Scientist: The target is an archaeal DUF4468 domain-containing protein: MKYAIVESKLKTNKTRSYLWNKINTPQKIVRIEEFKNAKIKKISENNFEVIAKDYHVLLTFIPKKGVNQVFIGVKNYPMTWFEIKGETNCTVVHSEYKRMDSGMSKENLKKEIEWVKNHFLEELEEIAK

The starting minibinder is: RRRRRRRRRDDDDDDDDDFDEDFDFVDVDDEEEVQKYAEDVDEDNKPLFERIRRLGKKHGMRDPEEIRELLRLVPFFYARMFRR

Co-folded model of the target and the binder:
Amino acid sequence: MKYAIVESKLKTNKTRSYLWNKINTPQKIVRIEEFKNAKIKKISENNFEVIAKDYHVLLTFIPKKGVNQVFIGVKNYPMTWFEIKGETNCTVVHSEYKRMDSGMSKENLKKEIEWVKNHFLEELEEIAK
Amino acid sequence: RRRRRRRRRDDDDDDDDDFDEDFDFVDVDDEEEVQKYAEDVDEDNKPLFERIRRLGKKHGMRDPEEIRELLRLVPFFYARMFRR
Repeated sequence: MKYAIVESKLKTNKTRSYLWNKINTPQKIVRIEEFKNAKIKKISENNFEVIAKDYHVLLTFIPKKGVNQVFIGVKNYPMTWFEIKGETNCTVVHSEYKRMDSGMSKENLKKEIEWVKNHFLEELEEIAK
Repeated sequence: RRRRRRRRRDDDDDDDDDFDEDFDFVDVDDEEEVQKYAEDVDEDNKPLFERIRRLGKKHGMRDPEEIRELLRLVPFFYARMFRR
């Protein structure tokens, strides 16, 4: 099975510490992702389980570097992440592994990818404000 | 402006933005690549493997192919996050 890497990047003059503070708790991720009616369960120091109305997500925090999100039962984008690159003039990245065998037409696939990239960019702009 | 992330679009709109971008791909069935990056996974990434394995047990192994694919994506994620 092949997965495409679909991602958006945003260059910013914010520091790694500033950006990490915007994404460093499960509550902040729930807000950014807009998970509805989320219940957060701590598994261990950097590992959380989020059970929301429509999603079941495993969050793994990698301090000052990023956040991995496993979407349980979601075949088309089973793993996504946020990443901070740099120290003082950073690039923030939001990425997913996208399954490419959905049976979708090329035109509909293109529209979905554009929607995802725009959605990711909006999240990154929120993070970098 | 917040939007639902998991919304799926299914319409007949003829958006002609020419889909000519090449994507980076990962292939979870490429044993050589999966093993190559899996050998480089250090102790700090071991919990991600263990959590995904427990996911199958906790949820009754309802979709063992999902668990297999998740486990094989971890090495590629690690390589991207820590080696680039």

All structures and binding changes here are computed predictions, unconfirmed by measurement.

What happens if the binder changes arginine 3 to leucine, leucine 55 to phenylalanine, glutamate 69 to lysine and phenylalanine 77 to tryptophan?

Colleague: Arg3 grazes the target, Leu55 touches target Leu58 and Ile72, Glu69 forms a salt bridge with target Arg99, and Phe77 lies against target Ile62, Asn68, Met79 and Trp81. The variant scores about level, so the start stays. Both new rings add contacts, perhaps offsetting the lost salt bridge and hydrogen bonds.

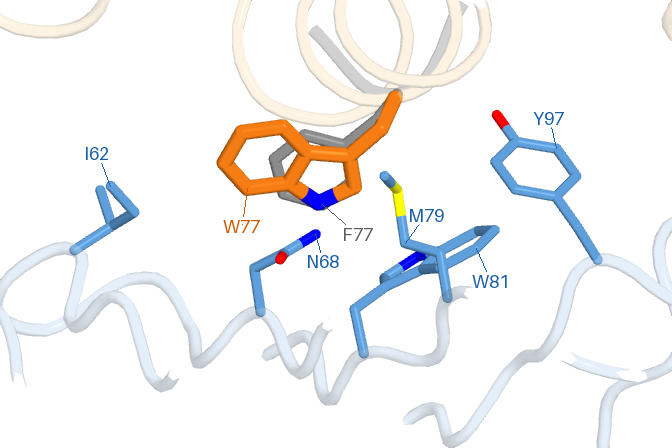
Phenylalanine 77 to tryptophan, with the old side chain gray, the new orange, and target residues including Ile62, Met79 and Trp81 blue. The close-ups each come from a single predicted structure, whose polar contacts are dashed; the text counts only contacts that most of the models share.

Scientist: What about arginine 6 to glutamate, aspartate 17 to glutamine, phenylalanine 19 to leucine and arginine 51 to lysine?

Colleague: The first two make little contact, Phe19 touches target Lys110 and Ile113, and Arg51 hydrogen-bonds to target Asn47 and Thr60. The result is roughly a tie, and the start remains. The pose shifts and Leu19 meets target Lys106, while Lys51 keeps both bonds, suggesting it can stand in for arginine.

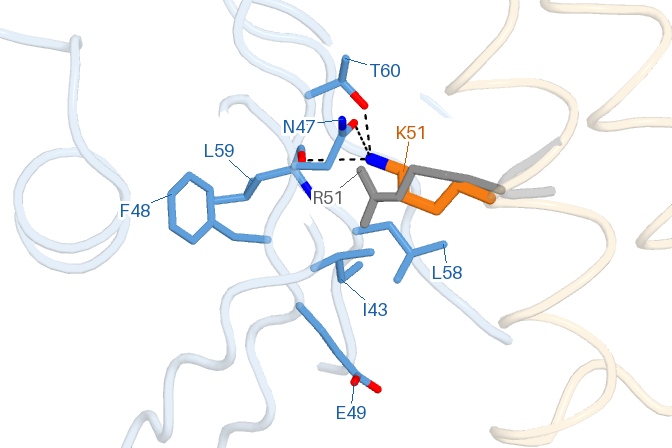
Arginine 51 to lysine, near target Asn47, Leu58 and Thr60.

Scientist: And arginine 3 to proline, arginine 4 to lysine and histidine 59 to arginine?

Colleague: Both arginines brush target Trp115, and His59 brushes target His56. This variant outperforms the start in silico and becomes the best design so far. Pro3 rests on target Asp54 and Tyr55, while Lys4 pairs with target Glu33 and touches target His119. Arg59 has no stable contact, so better anchoring of the binder's N-terminus is the likely reason.

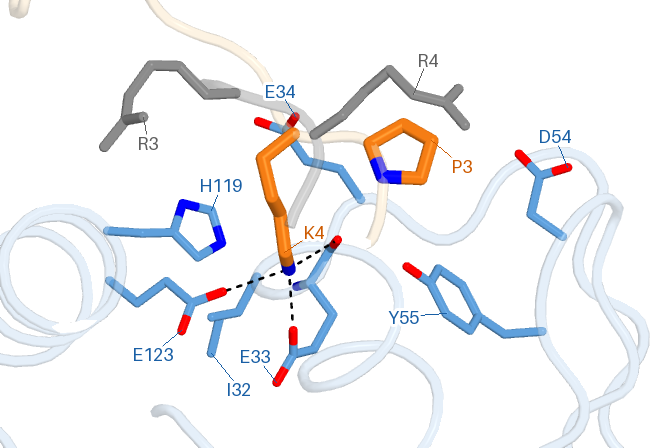
Arginine 3 to proline and arginine 4 to lysine, near target Glu33, Tyr55 and His119.

Scientist: From there, how do lysine 4 to valine, glutamate 66 to glutamine and glutamate 69 to serine fare?

Colleague: Lys4 holds its new salt bridge, Glu66 bonds to the backbone of target Gly73, and Glu69 to target Tyr3 and Arg99. The calculation disfavors the variant, so it is dropped. Val4 loses contact, and Gln66 and Ser69 only pack. The missing polar interactions may explain the decline.

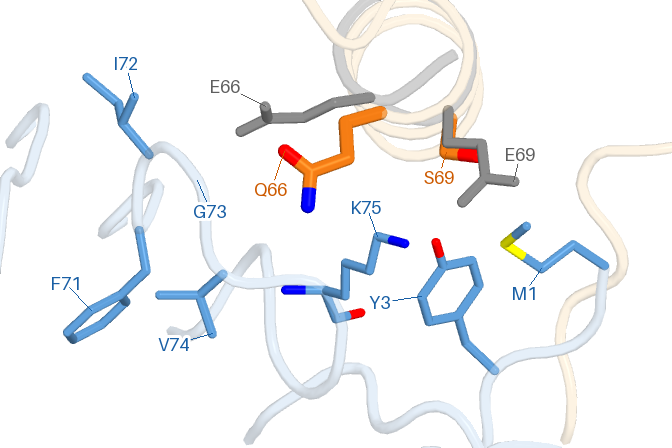
Glutamate 66 to glutamine and glutamate 69 to serine, near target Tyr3, Gly73 and Lys75.

Scientist: What of arginine 1 to glutamate, glutamate 66 to asparagine and phenylalanine 82 to leucine?

Colleague: Arg1 has no stable partner, Glu66 bonds to target Gly73, and Phe82 covers target Ile62 and Lys65. This scores below the best design so far. Asn66 preserves the bond, but the smaller Leu82 hardly reaches the target, which points to lost packing.

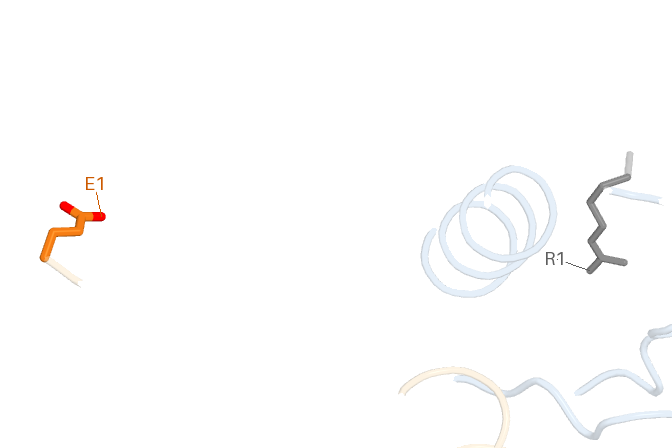
Arginine 1 to glutamate, with the old binder overlaid on the new pose and no target residue nearby.

Scientist: Consider arginine 9 to tyrosine, aspartate 14 to lysine, valine 26 to aspartate and phenylalanine 77 to tryptophan.

Colleague: Arg9 and Asp14 make little contact, and Phe77 occupies its largely hydrophobic patch. Val26, in the binder's strand, pairs backbones with target Tyr3 and touches target Tyr97. The variant underperforms badly in silico. Trp77 stays on the patch, but the pose shifts and binder positions 24 and 26 lose their backbone pairing. Aspartate, charged and a poor strand former, probably disrupts that edge.

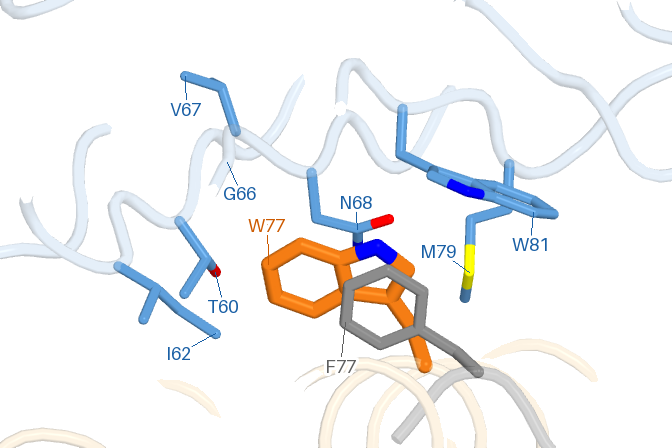
Phenylalanine 77 to tryptophan, near target Thr60, Ile62 and Trp81.

Scientist: How about aspartate 16 to leucine, phenylalanine 19 to tryptophan and valine 26 to isoleucine?

Colleague: Asp16 is unengaged, Phe19 lies on the target helix around Lys110, and Val26 pairs with target Tyr3. This is strongly disfavored by the calculation. Yet Ile26 keeps the pairing, and Leu16 and Trp19 both touch that helix. Binder Pro3 and Leu73 lose some packing, but the contacts don't explain so large a drop.

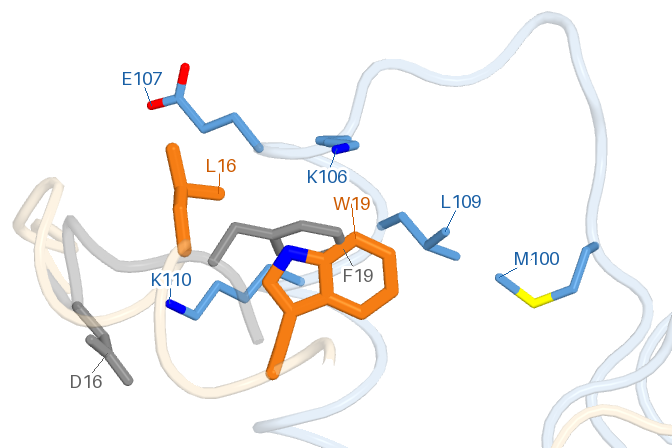
Phenylalanine 19 to tryptophan and aspartate 16 to leucine, near target Lys106 and Lys110, with the old binder overlaid on the new pose.

Scientist: And arginine 1 to isoleucine, aspartate 18 to alanine, leucine 73 to isoleucine and phenylalanine 82 to tyrosine?

Colleague: Arg1 and Asp18 hardly engage, Leu73 nestles against target Tyr3, Met79 and Tyr97, and Phe82 covers target Ile62. The variant scores far below the best design so far, with no reliable pose. Isoleucine's branching near the backbone or tyrosine's hydroxyl might disturb the third helix's fit, but that is conjecture.

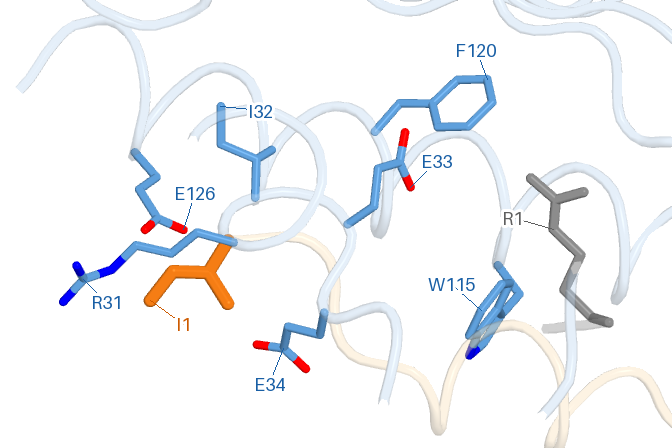
Arginine 1 to isoleucine, overlaid on the earlier pose near target Glu33 and Trp115.

Scientist: What comes of aspartate 17 to glycine, valine 26 to leucine, leucine 70 to glutamate and phenylalanine 82 to leucine?

Colleague: Asp17 bonds to target Lys110, Leu70 touches target Val70 and Pro78, and Val26 and Phe82 sit as before. The calculation heavily disfavors this set and cannot place the binder confidently. Putting a charge against a nonpolar patch at binder position 70 is one plausible cause.

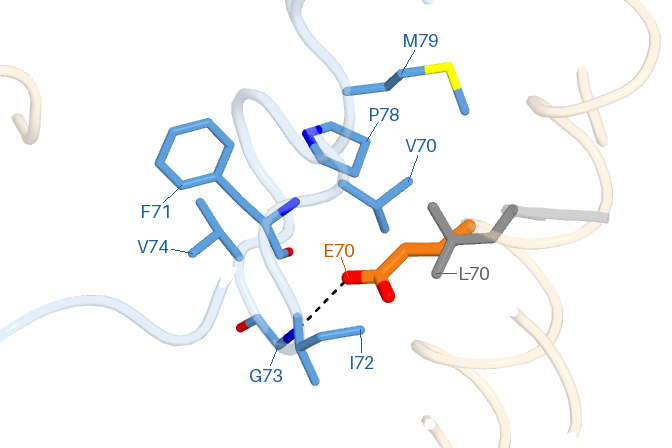
Leucine 70 to glutamate, near target Val70 and Pro78.

Scientist: Take lysine 4 to asparagine, arginine 5 to glutamine, aspartate 27 to lysine and aspartate 29 to isoleucine.

Colleague: Lys4 pairs with target Glu33, Arg5 is unengaged, and both aspartates hydrogen-bond to the backbone of target Met1. The variant greatly underperforms in silico, and its placement is uncertain. It may weaken two anchors at once.

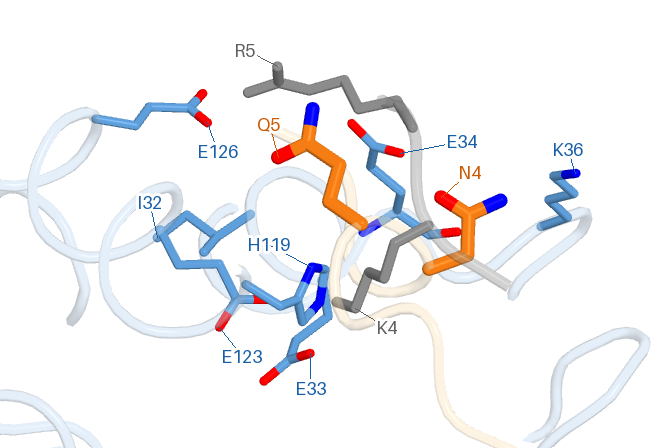
Lysine 4 to asparagine and arginine 5 to glutamine, overlaid on the earlier pose near target Glu33 and His119.

Scientist: What about valine 26 to alanine, leucine 73 to valine and phenylalanine 77 to tryptophan?

Colleague: All three old residues contact target Tyr97. This scores far below the best design so far, and no dependable pose emerges. Shrinking two side chains probably leaves that region underpacked, though tryptophan could contribute.

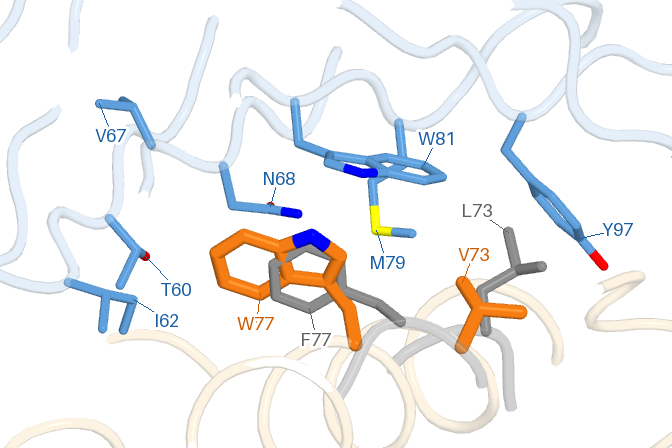
Leucine 73 to valine and phenylalanine 77 to tryptophan, near target Met79, Trp81 and Tyr97.

Scientist: And leucine 55 to phenylalanine, phenylalanine 76 to valine and methionine 81 to valine?

Colleague: Leu55 touches target Leu58 and Ile72, Phe76 grazes target Tyr97, and Met81 meets target Glu83. The variant is disfavored by the calculation. Phe55 trades target Leu58 for His56, and both valines only skim the surface. Valine is short and a poor helix former, so the third helix may suffer.

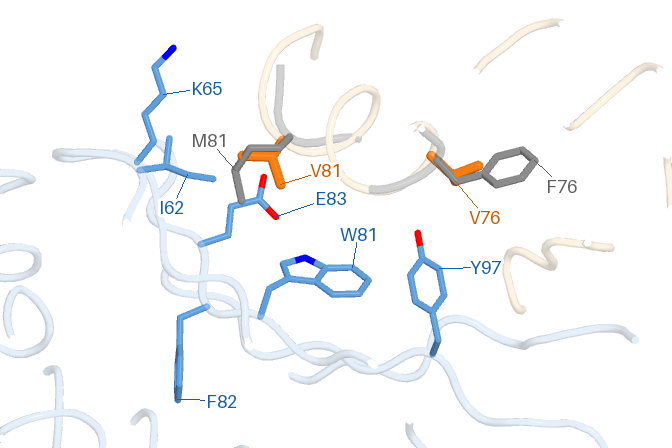
Phenylalanine 76 to valine and methionine 81 to valine, near target Trp81, Glu83 and Tyr97.

Scientist: How do arginine 5 to lysine, aspartate 14 to asparagine, phenylalanine 19 to aspartate and arginine 51 to isoleucine do?

Colleague: The first two lack partners, Phe19 lies on the target helix, and Arg51 bonds to target Asn47 and Thr60. The calculation sees little difference, so the mutations are not kept. Asp19 disengages, and Ile51 packs against target Ile43, Asn47 and Leu58 without hydrogen bonds. The lost contacts may be dispensable, or offset by new packing from binder Phe23 and Met61.

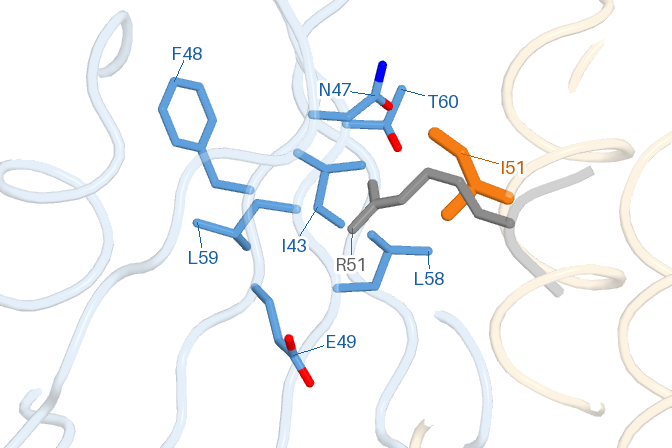
Arginine 51 to isoleucine, near target Ile43, Asn47 and Leu58.

Scientist: What of arginine 1 to glycine, aspartate 44 to tyrosine, leucine 48 to glutamine and glutamate 69 to arginine?

Colleague: Arg1 and Asp44 lack partners, Leu48 touches target Asn68, and Glu69 pairs with target Arg99. The calculation favors this variant, making it the best design so far. In a shifted pose, Gly1's backbone bonds to target Glu33, His119 and Glu123, and Gln48 bonds to target Thr60. Tyr44 stays unengaged. Glycine may let the terminus tuck in, with the new bonds outweighing repulsion between binder Arg69 and target Arg99.

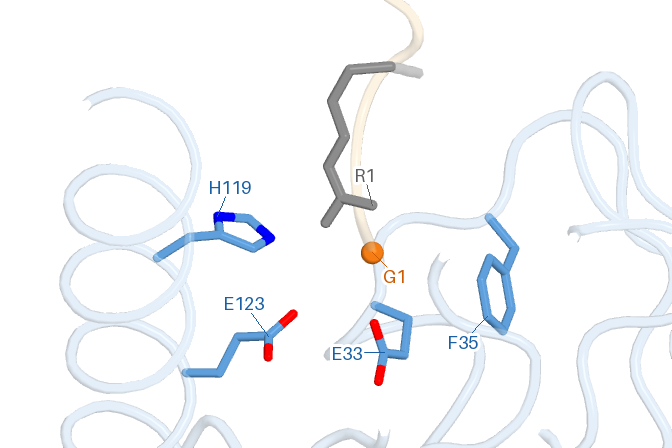
Arginine 1 to glycine, near target Glu33, His119 and Glu123, with the old binder overlaid on the new pose.

Scientist: On that design, what about proline 3 to leucine, phenylalanine 19 to aspartate, arginine 69 to methionine and phenylalanine 82 to aspartate?

Colleague: Their target partners include Trp115, Ile113, Met1 and Ile62, respectively. The variant underperforms in silico. Leu3 and Met69 find new packing and Asp82 pairs with target Lys65, but Asp19 nearly disengages, the pose moves, and binder Asp24 loses its backbone bond to target Ile5. The gains apparently cannot replace aromatic packing and backbone pairing.

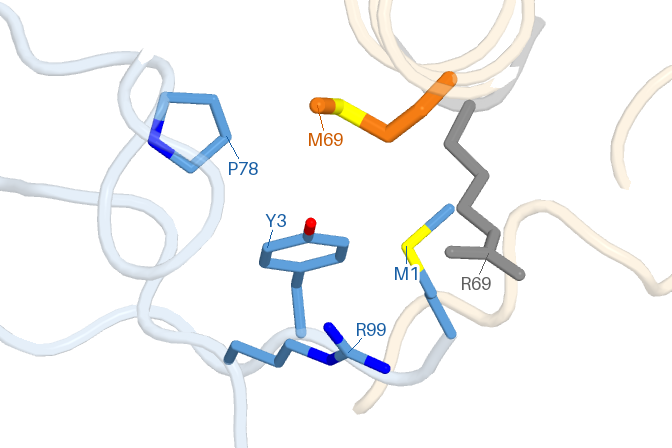
Arginine 69 to methionine, near target Met1, Tyr3, Pro78 and Arg99.

Scientist: And aspartate 11 to lysine, aspartate 14 to methionine, glutamate 66 to serine and methionine 81 to tyrosine?

Colleague: Neither aspartate has a steady partner, Glu66 touches target Lys75, and Met81 touches target Ile62, Lys65 and Glu83. This scores far below the best design so far. Ser66 makes scant contact, Tyr81 moves to target Ile5 and Trp81, and binder Asp24 again loses its backbone bond. The ring may crowd that pairing.

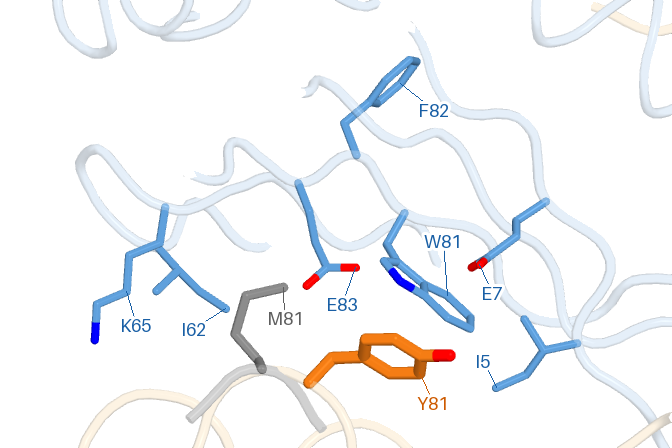
Methionine 81 to tyrosine, near target Ile5, Trp81 and Glu83.

Scientist: Which design is best overall?

Colleague: The one carrying Gly1, Pro3, Lys4, Tyr44, Gln48, Arg59 and Arg69. It scores far above the start, with a confidently predicted interface: GRPKRRRRRDDDDDDDDDFDEDFDFVDVDDEEEVQKYAEDVDEYNKPQFERIRRLGKKRGMRDPEEIRRLLRLVPFFYARMFRR

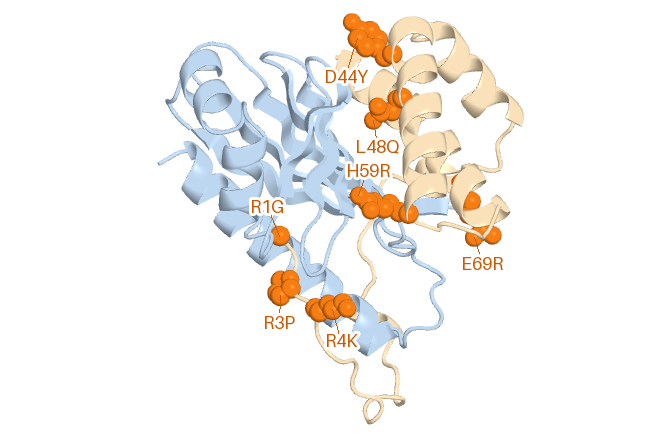
The final complex, with the target pale blue, the binder pale orange and side chains that differ from the start as orange spheres.

Scientist: So what does this target want from a binder?

Colleague: No mutation appears alone, so individual roles are inferred. The predictions favor backbone pairing of binder residues 24, 26 and 28 with target Ile5, Tyr3 and Met1, with valine at 26. They favor a hydrophobic helix face of binder Leu70, Leu73, Phe77, Met81 and Phe82 against the target's sheet. They also favor an N-terminus with Gly1, Pro3 and Lys4, and perhaps a hydrogen-bonding side chain at binder position 48. Binder positions 19 and 51 can tolerate change.

The predictions argue against replacing binder Val26 or Leu73 even conservatively, putting a charge at 70, or giving up Met81 or Phe82. Extra side-chain contacts do not appear to be worth a loss of backbone pairing.